Biochemist: What are the target and the starting design, and how do they fit together?

Structural biologist: The target is a SAV0927 family protein from Priestia, possibly a single domain of it, and the binder is an antibody Fv. No binding has been measured; every structure and outcome here is a computational prediction.

Biochemist: The target sequence is: MLQEKETPIVYYYCIATDDCRYDFSIIYSNMFCGKAMVIFIQTGNMALLCSDDMEDEELQIEKLGIKIVDIIQCKTFLQLVLQQI

The starting Fv is: VH: QVQLLESGGKLVKPGGSLRLSCAASGFTISEYQMIWIRQAPGKGLEWISYISRSTDRKIYADSLMGRFTISRDNAKNSLYLQMNSLRTEDTAVYYCARLPNWIYLGGQITATDQHWGQGTLVTVSS VL: DIVMTQSPLSLPVTPGEPASISCRSSQSLNKDTLVVFLEWYLQKPGQSPQLLIYLASNRASGVPDRFSGSGSGTDFTLKISRVEAEDAGVYYCMQRYKHPYTFGGGTKVEIK

Predicted structure:
């Protein structure tokens, strides 16, 4: 077997802060082993995250390119979203 | 109008199997996170299993040791708990519950309502 | 697993007086977040549990405003400003910060 096929579920979310808009694509797949692929559209950066790991994945969140002033708001949002997917 | 009705609880011998059902009405079960919680007689609440709304992600309490399986049948609008290798410590009232969905908009967070069923009693007698 | 510890285990209360219930978690329920992942439930005698408070301080629909929740980090409080007879039952805190979600051991509120 040289290929894997899946029809994953993709969620699109938007957060606006005072000065910035953040658009996230969140992809859940069995191939991600209990995590979701989070893509920050504006930067094209991505991370594998789950809600249980948010405090331990600070470096992964930094890779997304979220402005420092908005990190806590975006982490809160992602934790809530990933909790219910 | 929202209702959850558990059924299937009965007396079983240790090592037996049992399937619990939770019939949902007044809402579409696949749009919500669903959970099973149990309460042993005279004891507190114990979360035991979770199923995500649209991805069918399933999480179980470690205390179950792989013996239980949560599932959902969208056509019947029902949630199930398959219990295998039952033990006396599994004796409890089993509740199904609808977890709220979070609504995060403009920096404000609200939640949909949460609902619980009336519970169904499972007795495992040695 | 996150351990949730409630105190007191039993709380006799005179109708019309305030009541306060404590819950402590073994780790923070809001590290680097704007919300606290804590819920409060009431189980009245012979009934299923019902949600009172979500995200530590938000009242669920239909919950009277005499109920209020507060706290952050590892220390949380549920207050009832004037206890009524229908408030009798067992109160549970539950964390939704990390799976598995865990309940406190419960606080039984009894009307004297």
């Amino acid at each position: 077997m040289l290929q894997e096929k899946e029809t994953p579920i993709v969620y699109y979310y938007c957060i606006a802060t005072d000065d910035c808009r953040y658009d996230f694509s969140i992809i859940y797949s069995n191939m991600f082993c209990g995590k979701a692929m989070v893509i920050f559209i504006q930067t094209g950066n991505m991370a594998l995250l789950c809600s249980d790991d948010m405090e331990d994945e600070e470096l992964q969140i930094e890779k997304l390119g979220i402005k420092i002033v908005d990190i806590i708001q975006c982490k809160t949002f992602l934790q809530l979203v990933l909790q219910q997917i | 109008q929202v209702q959850l009705l558990e059924s299937g609880g009965k007396l079983v011998k240790p090592g037996g199997s049992l399937r619990l059902s939770c019939a949902a009405s007044g809402f579409t079960i696949s749009e919500y996170q669903m959970i099973w919680i149990r309460q042993a007689p005279g004891k507190g609440l114990e979360w035991i299993s979770y199923i995500s709304r649209s991805t069918d992600r399933k999480i179980y309490a470690d205390s179950l040791m792989g013996r239980f399986t949560i599932s959902r049948d969208n056509a019947k609008n029902s949630l199930y708990l398959q219990m295998n290798s039952l033990r006396t410590e599994d004796t409890a009232v089993y509740y199904c519950a609808r977890l709220p969905n979070w609504i995060y908009l403009g920096g404000q967070i609200t939640a949909t309502d949460q609902h619980w069923g009336q519970g169904t009693l499972v007795t495992v007698s040695s | 697993d996150i351990v949730m510890t409630q105190s007191p285990l039993s709380l006799p209360v005179t109708p019309g007086e305030p009541a306060s219930i404590s819950c402590r978690s073994s780790q923070s329920l809001n590290k680097d977040t704007l919300v606290v992942f804590l819920e409060w439930y009431l189980q009245k005698p012979g009934q299923s549990p019902q949600l009172l408070i979500y995200l530590a301080s938000n009242r669920a629909s239909g919950v009277p405003d005499r109920f209020s929740g507060s706290g952050s980090g590892t220390d949380f409080t549920l207050k009832i400003s004037r206890v009524e007879a229908e408030d009798a039952g067992v109160y549970y805190c539950m964390q939704r910060y990390k799976h598995p979600y865990t309940f406190g051991g419960g606080t039984k509120v009894e009307i004297k």

Structural biologist: Numbering runs sequentially along each chain. H: and L: mark the antibody's heavy and light chains, and unprefixed residues are the target's. CDR-H3 and CDR-L1 cover a helical stretch from Ile72 to Gln84. CDR-L3 meets the acidic Asp52 and Glu55, while CDR-H2 reaches the strand residues Tyr11 and Tyr28, along with Ile85.

Biochemist: Is L:Asp32→Asn with L:Leu34→Asp deleterious to binding?

Structural biologist: No, it is predicted to be neutral, so the starting design remains the reference, our best so far. In CDR-L1, the uncharged Asn gives up a salt bridge to Lys75. Asp34 loses leucine's packing against Ile72 and Gln73 but keeps the backbone hydrogen bond to Thr76, which may matter more.

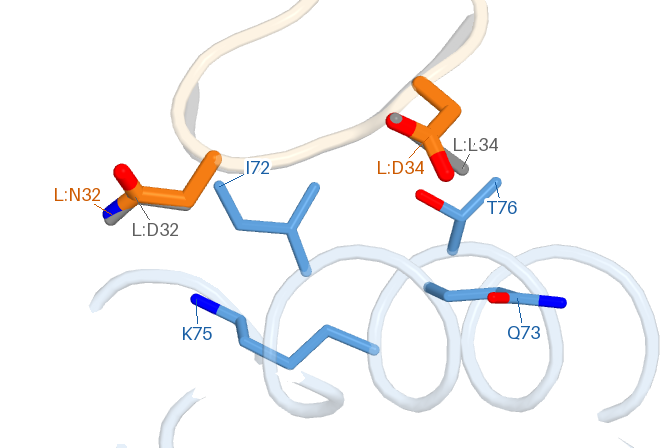
L:Asp32→Asn and L:Leu34→Asp beside Ile72, Lys75 and Thr76, with old side chains gray, new ones orange and target residues blue. The close-ups each come from a single predicted structure, whose polar contacts are dashed; the text follows the consensus of the predictions, so the two can differ.

Biochemist: Rank H:Arg57→Ser with H:Trp102→Arg against the reference. Which binds more strongly?

Structural biologist: The reference, by a large predicted margin. The candidate cannot be placed reliably on the target. H:Arg57 only grazes Gly34, whereas H:Trp102 in CDR-H3 lies against Leu80 and Gln84 and hydrogen-bonds to Gln83 and Gln84. I suspect the loss of the ring, though this pair cannot establish that.

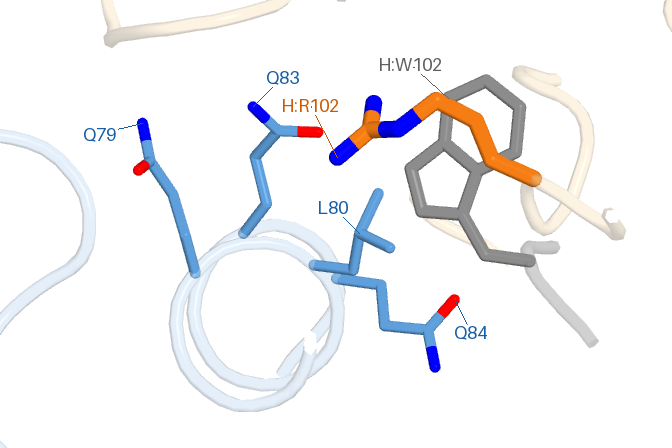
H:Trp102→Arg, laid onto the earlier design's pose, with Leu80, Gln83 and Gln84.

Biochemist: Is H:Thr55→Ile expected to enhance or reduce affinity?

Structural biologist: It is expected to do neither. This CDR-H2 threonine rests against Tyr28, and the more hydrophobic isoleucine also reaches Ile85. That extra contact is apparently too little by itself, and the reference stays.

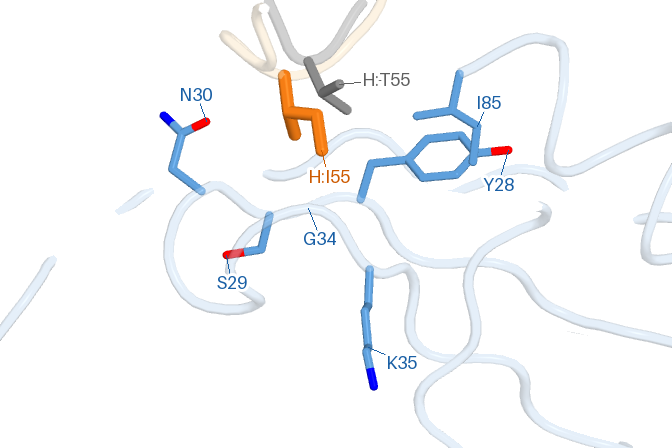
H:Thr55→Ile near Tyr28 and Ile85, with the old binder laid onto the new pose.

Biochemist: Would you keep or drop a candidate with L:Leu34→Tyr, L:Tyr97→Phe and L:His99→Ile?

Structural biologist: Drop it; predicted binding suffers, and no dependable pose emerges. In CDR-L3, Phe lacks the hydroxyl for bonding to Glu55, and Ile has no side-chain partner to offer Asp52. Tyrosine might also crowd the leucine's place by Ile72 and Thr76. Any of these could be responsible.

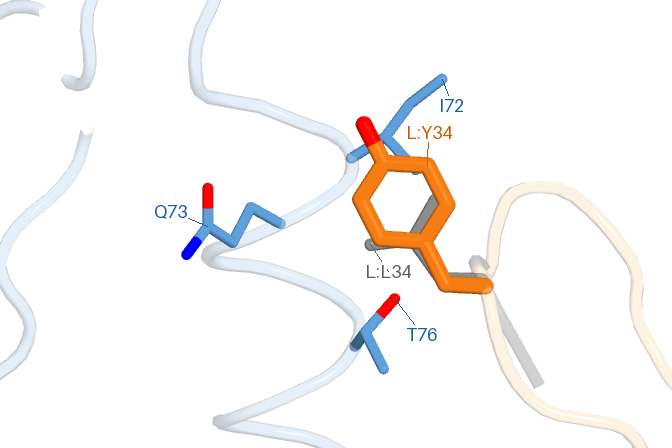
L:Leu34→Tyr with Ile72, Gln73 and Thr76.

Biochemist: Is L:Tyr97→Val alone deleterious?

Structural biologist: No, it looks neutral in the prediction. Valine loses the hydrogen bond to Glu55 and scarcely reaches the target, and the L:Lys98 salt bridge to Glu55 goes too. New contacts may compensate, including a backbone hydrogen bond between L:Lys31 and Glu55, and H:Arg53 against Ile85. The tyrosine seems dispensable, but we gain nothing by replacing it.

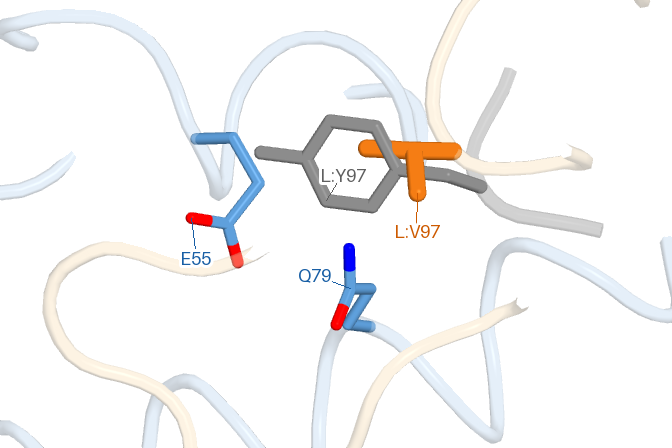
L:Tyr97→Val with Glu55 and Gln79.

Biochemist: Which binds more strongly, the reference or H:Gly107→Phe with L:Phe37→Val?

Structural biologist: The reference is predicted to, and the candidate's placement is uncertain. L:Phe37 in CDR-L1 spans Gln79, Leu80 and Gln83, a surface valine is probably too small to cover. H:Gly107 has no stable target contact, but replacing a glycine could distort CDR-H3. I cannot separate the two effects.

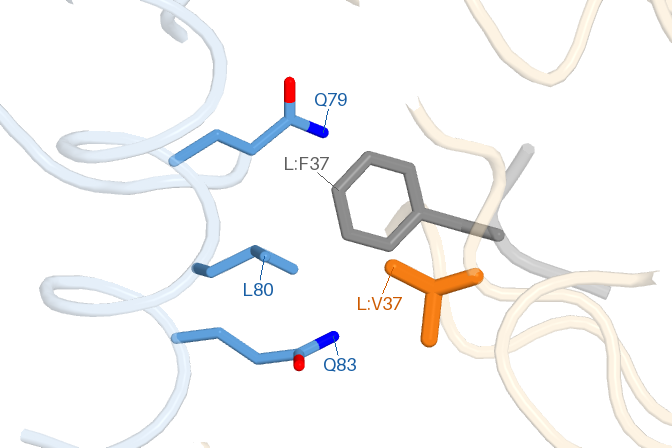
L:Phe37→Val with Gln79, Leu80 and Gln83.

Biochemist: Should H:Asn101→Tyr raise or lower affinity?

Structural biologist: Neither, according to the prediction. This CDR-H3 asparagine just brushes Gln84, and the larger tyrosine settles against it. H:Gln33 gains a hydrogen bond to the Ile85 backbone while H:Ser54 loses its bond to Tyr11. It looks like an even trade, so the reference stands.

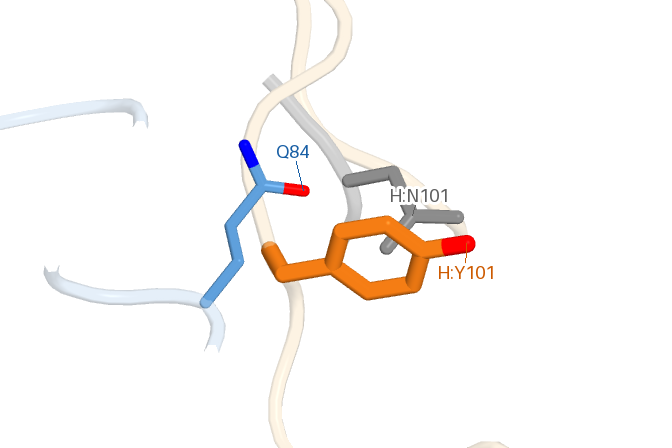
H:Asn101→Tyr beside Gln84.

Biochemist: Do we keep or drop H:Trp102→Gly?

Structural biologist: Drop it; predicted binding falls sharply, with no credible pose left. Glycine removes the ring that covers Leu80 and Gln84 and hydrogen-bonds to Gln83, and it may loosen the loop. This substitution isolates the position. Together with the arginine candidate, it suggests that the tryptophan anchors the interface.

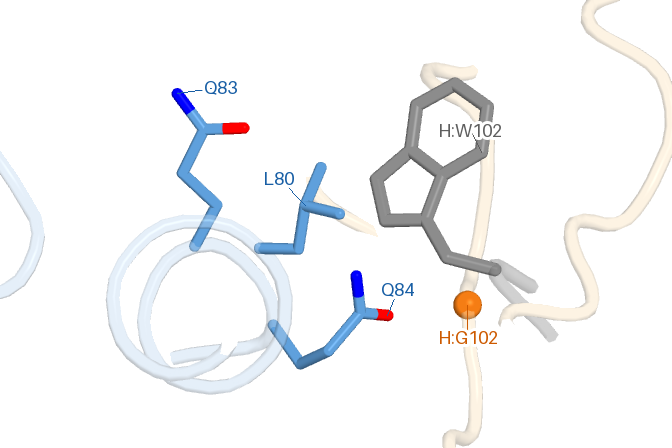
H:Trp102→Gly with Leu80, Gln83 and Gln84.

Biochemist: Does L:His99→Ser harm binding?

Structural biologist: No, the predicted effect is neutral, and the reference is unchanged. Serine loses histidine's packing and backbone bond to Asp52 but still hydrogen-bonds to it, so a small polar group may suffice. The L:Lys98 salt bridge disappears, while H:Arg53 and H:Arg57 pick up bonds to the target backbone at Gln84 and Gln83.

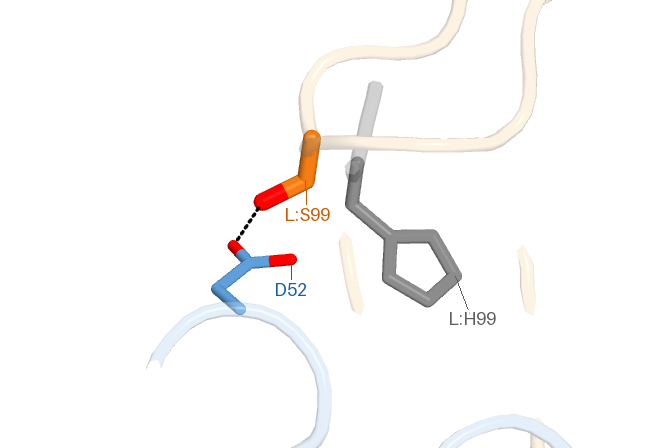
L:His99→Ser beside Asp52.

Biochemist: How does a candidate with H:Tyr50→Phe, H:Ser52→Ala and H:Asp56→Glu rank against the reference?

Structural biologist: The candidate appears stronger in the prediction and becomes the reference. The contacts don't explain why. All three positions are in CDR-H2: residue 50 is marginal to the interface either way, residue 56 makes no lasting contact, and Ala52 loses serine's hydrogen bond to the Ile85 backbone. No single substitution can take the credit.

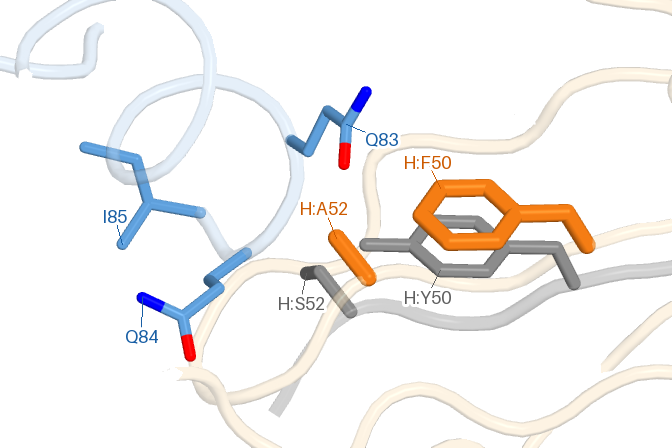
H:Tyr50→Phe and H:Ser52→Ala with Gln83, Gln84 and Ile85.

Biochemist: On that background, is H:Ser54→Phe with H:Thr55→Ile expected to enhance or reduce affinity?

Structural biologist: It is expected to enhance it, and both are carried forward. Phe54 exchanges serine's hydrogen bond to Tyr11 for packing against Ile9, Tyr11 and Tyr28, a hydrophobic, aromatic patch that suits a ring. Ile55 extends from Tyr28 to Ser29, Gly34 and Ile85. H:Glu56 now engages Asn30, although H:Trp102 loses its backbone bond to Gln84. Since the isoleucine alone was neutral earlier, the gain probably comes from the phenylalanine or the combination.

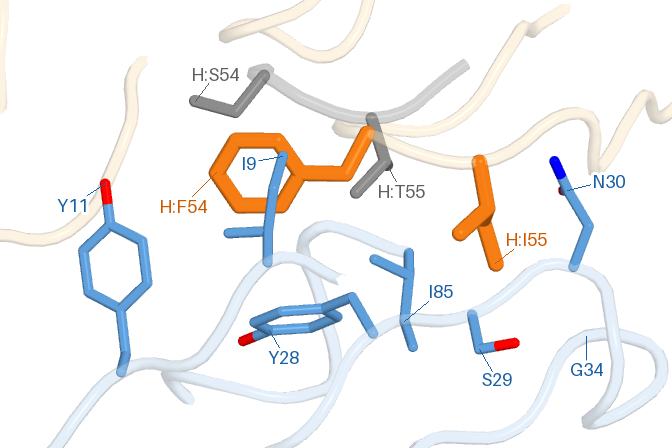
H:Ser54→Phe and H:Thr55→Ile with Ile9, Tyr11, Tyr28, Gly34 and Ile85.

Biochemist: Would you keep H:Phe50→His with H:Phe54→Leu?

Structural biologist: No, drop it; modelled binding weakens. Leucine touches Tyr28 and Ile85 but no longer covers Ile9 and Tyr11, and H:Arg57 loses a hydrogen bond to the Ile85 backbone. Position 50 remains peripheral. That points toward a need for the ring at 54, though the histidine may contribute.

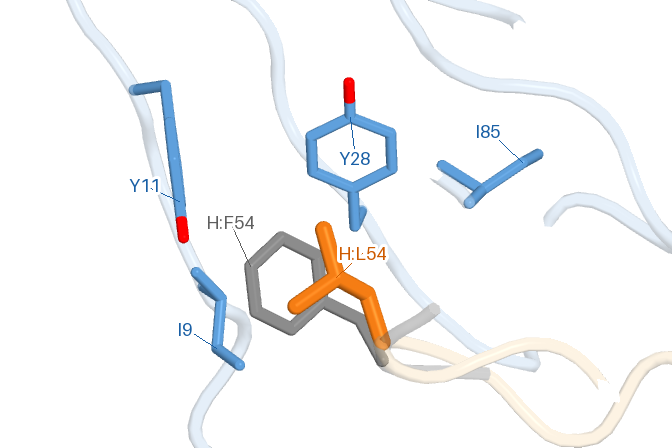
H:Phe54→Leu with Ile9, Tyr11, Tyr28 and Ile85.

Biochemist: Is L:Lys98→Arg deleterious?

Structural biologist: No, it is predicted to be advantageous, and this becomes the reference. The CDR-L3 lysine forms a salt bridge with Glu55, whereas arginine lies against Asp52 and pairs with both Asp52 and Asp56. Its broad guanidinium group probably suits this acidic cluster better, even though L:Asp32 now sits close to the like-charged Glu55.

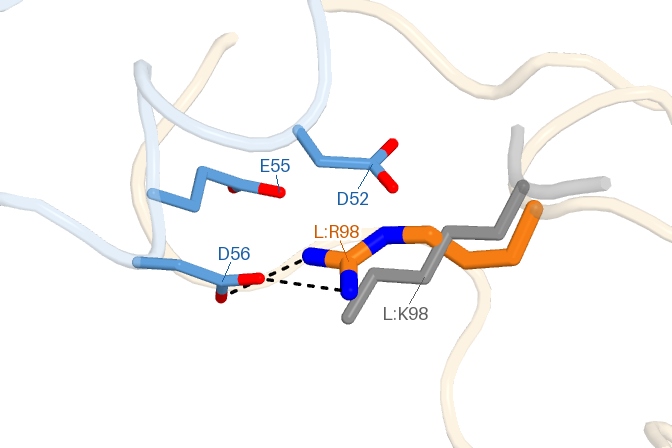
L:Lys98→Arg with Asp52, Glu55 and Asp56.

Biochemist: Which is stronger, H:Arg57→Asn or the reference?

Structural biologist: Neither; their predicted binding looks equivalent, so arginine stays. Both side chains at this CDR-H2 position rest against Gly34 and hydrogen-bond to the Ile85 backbone. A hydrogen-bond donor seems to be enough, with no need for the charge.

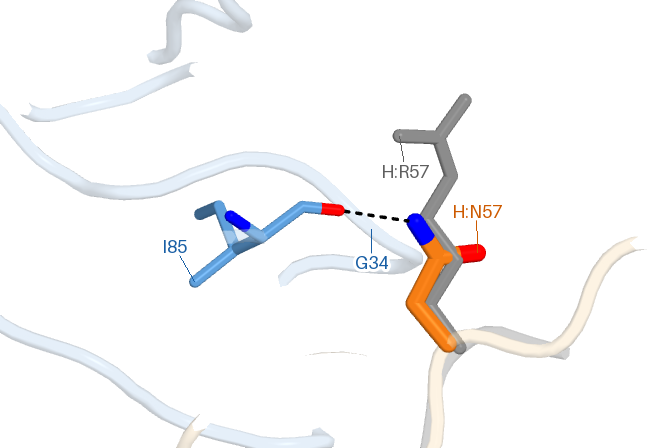
H:Arg57→Asn with Gly34 and Ile85.

Biochemist: Do you expect H:Ile55→Leu with L:Tyr97→Arg to enhance or reduce affinity?

Structural biologist: I expect it to reduce affinity. Leucine keeps most of isoleucine's contacts, swapping Gly34 for Asn30. Arg97 forms salt bridges with Asp52 and Glu55, yet L:Asp32 and L:Thr33 lose their backbone bonds to Glu55, and L:Thr33 leaves Thr76. Disturbing CDR-L1 may outweigh the new charge pairs, but neither substitution is isolated.

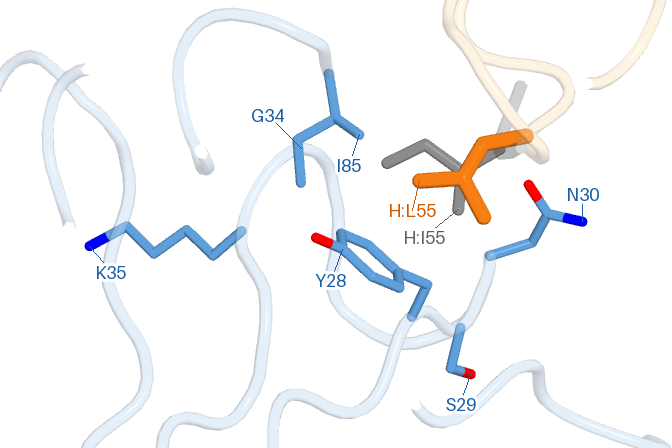
H:Ile55→Leu with Tyr28, Asn30, Gly34 and Ile85.

Biochemist: Which design is best overall?

Structural biologist: The one carrying H:Tyr50→Phe, H:Ser52→Ala, H:Ser54→Phe, H:Thr55→Ile, H:Asp56→Glu and L:Lys98→Arg. Its predicted binding is far better than the starting design's, and its interface is modelled with confidence.

Its sequence is: VH: QVQLLESGGKLVKPGGSLRLSCAASGFTISEYQMIWIRQAPGKGLEWISFIARFIERKIYADSLMGRFTISRDNAKNSLYLQMNSLRTEDTAVYYCARLPNWIYLGGQITATDQHWGQGTLVTVSS VL: DIVMTQSPLSLPVTPGEPASISCRSSQSLNKDTLVVFLEWYLQKPGQSPQLLIYLASNRASGVPDRFSGSGSGTDFTLKISRVEAEDAGVYYCMQRYRHPYTFGGGTKVEIK

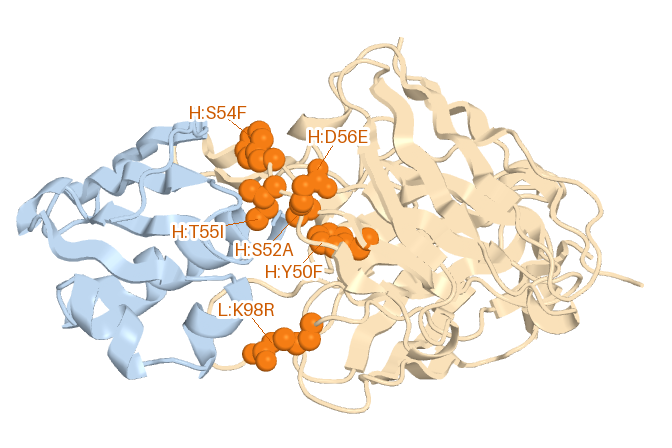
The whole final complex, with the target pale blue, the binder pale orange and side chains that differ from the start as orange spheres.

Biochemist: So what does this target want from a binder?

Structural biologist: The predictions favor large aromatic side chains on the helix around Leu80, Gln83 and Gln84, most clearly H:Trp102 and probably L:Phe37. They favor another ring at H:54 over Ile9, Tyr11 and Tyr28, with H:Ile55 beside it. At the acidic cluster they prefer arginine at L:98, reaching Asp52 and Asp56. Hydrogen-bonding side chains seem sufficient at H:57 and L:99.

Avoid replacing the tryptophan, and be wary of shrinking either phenylalanine or disturbing the CDR-L1 backbone bonds to Glu55. An added salt bridge or hydrophobic contact does not guarantee better predicted binding, so check what the neighboring loops lose.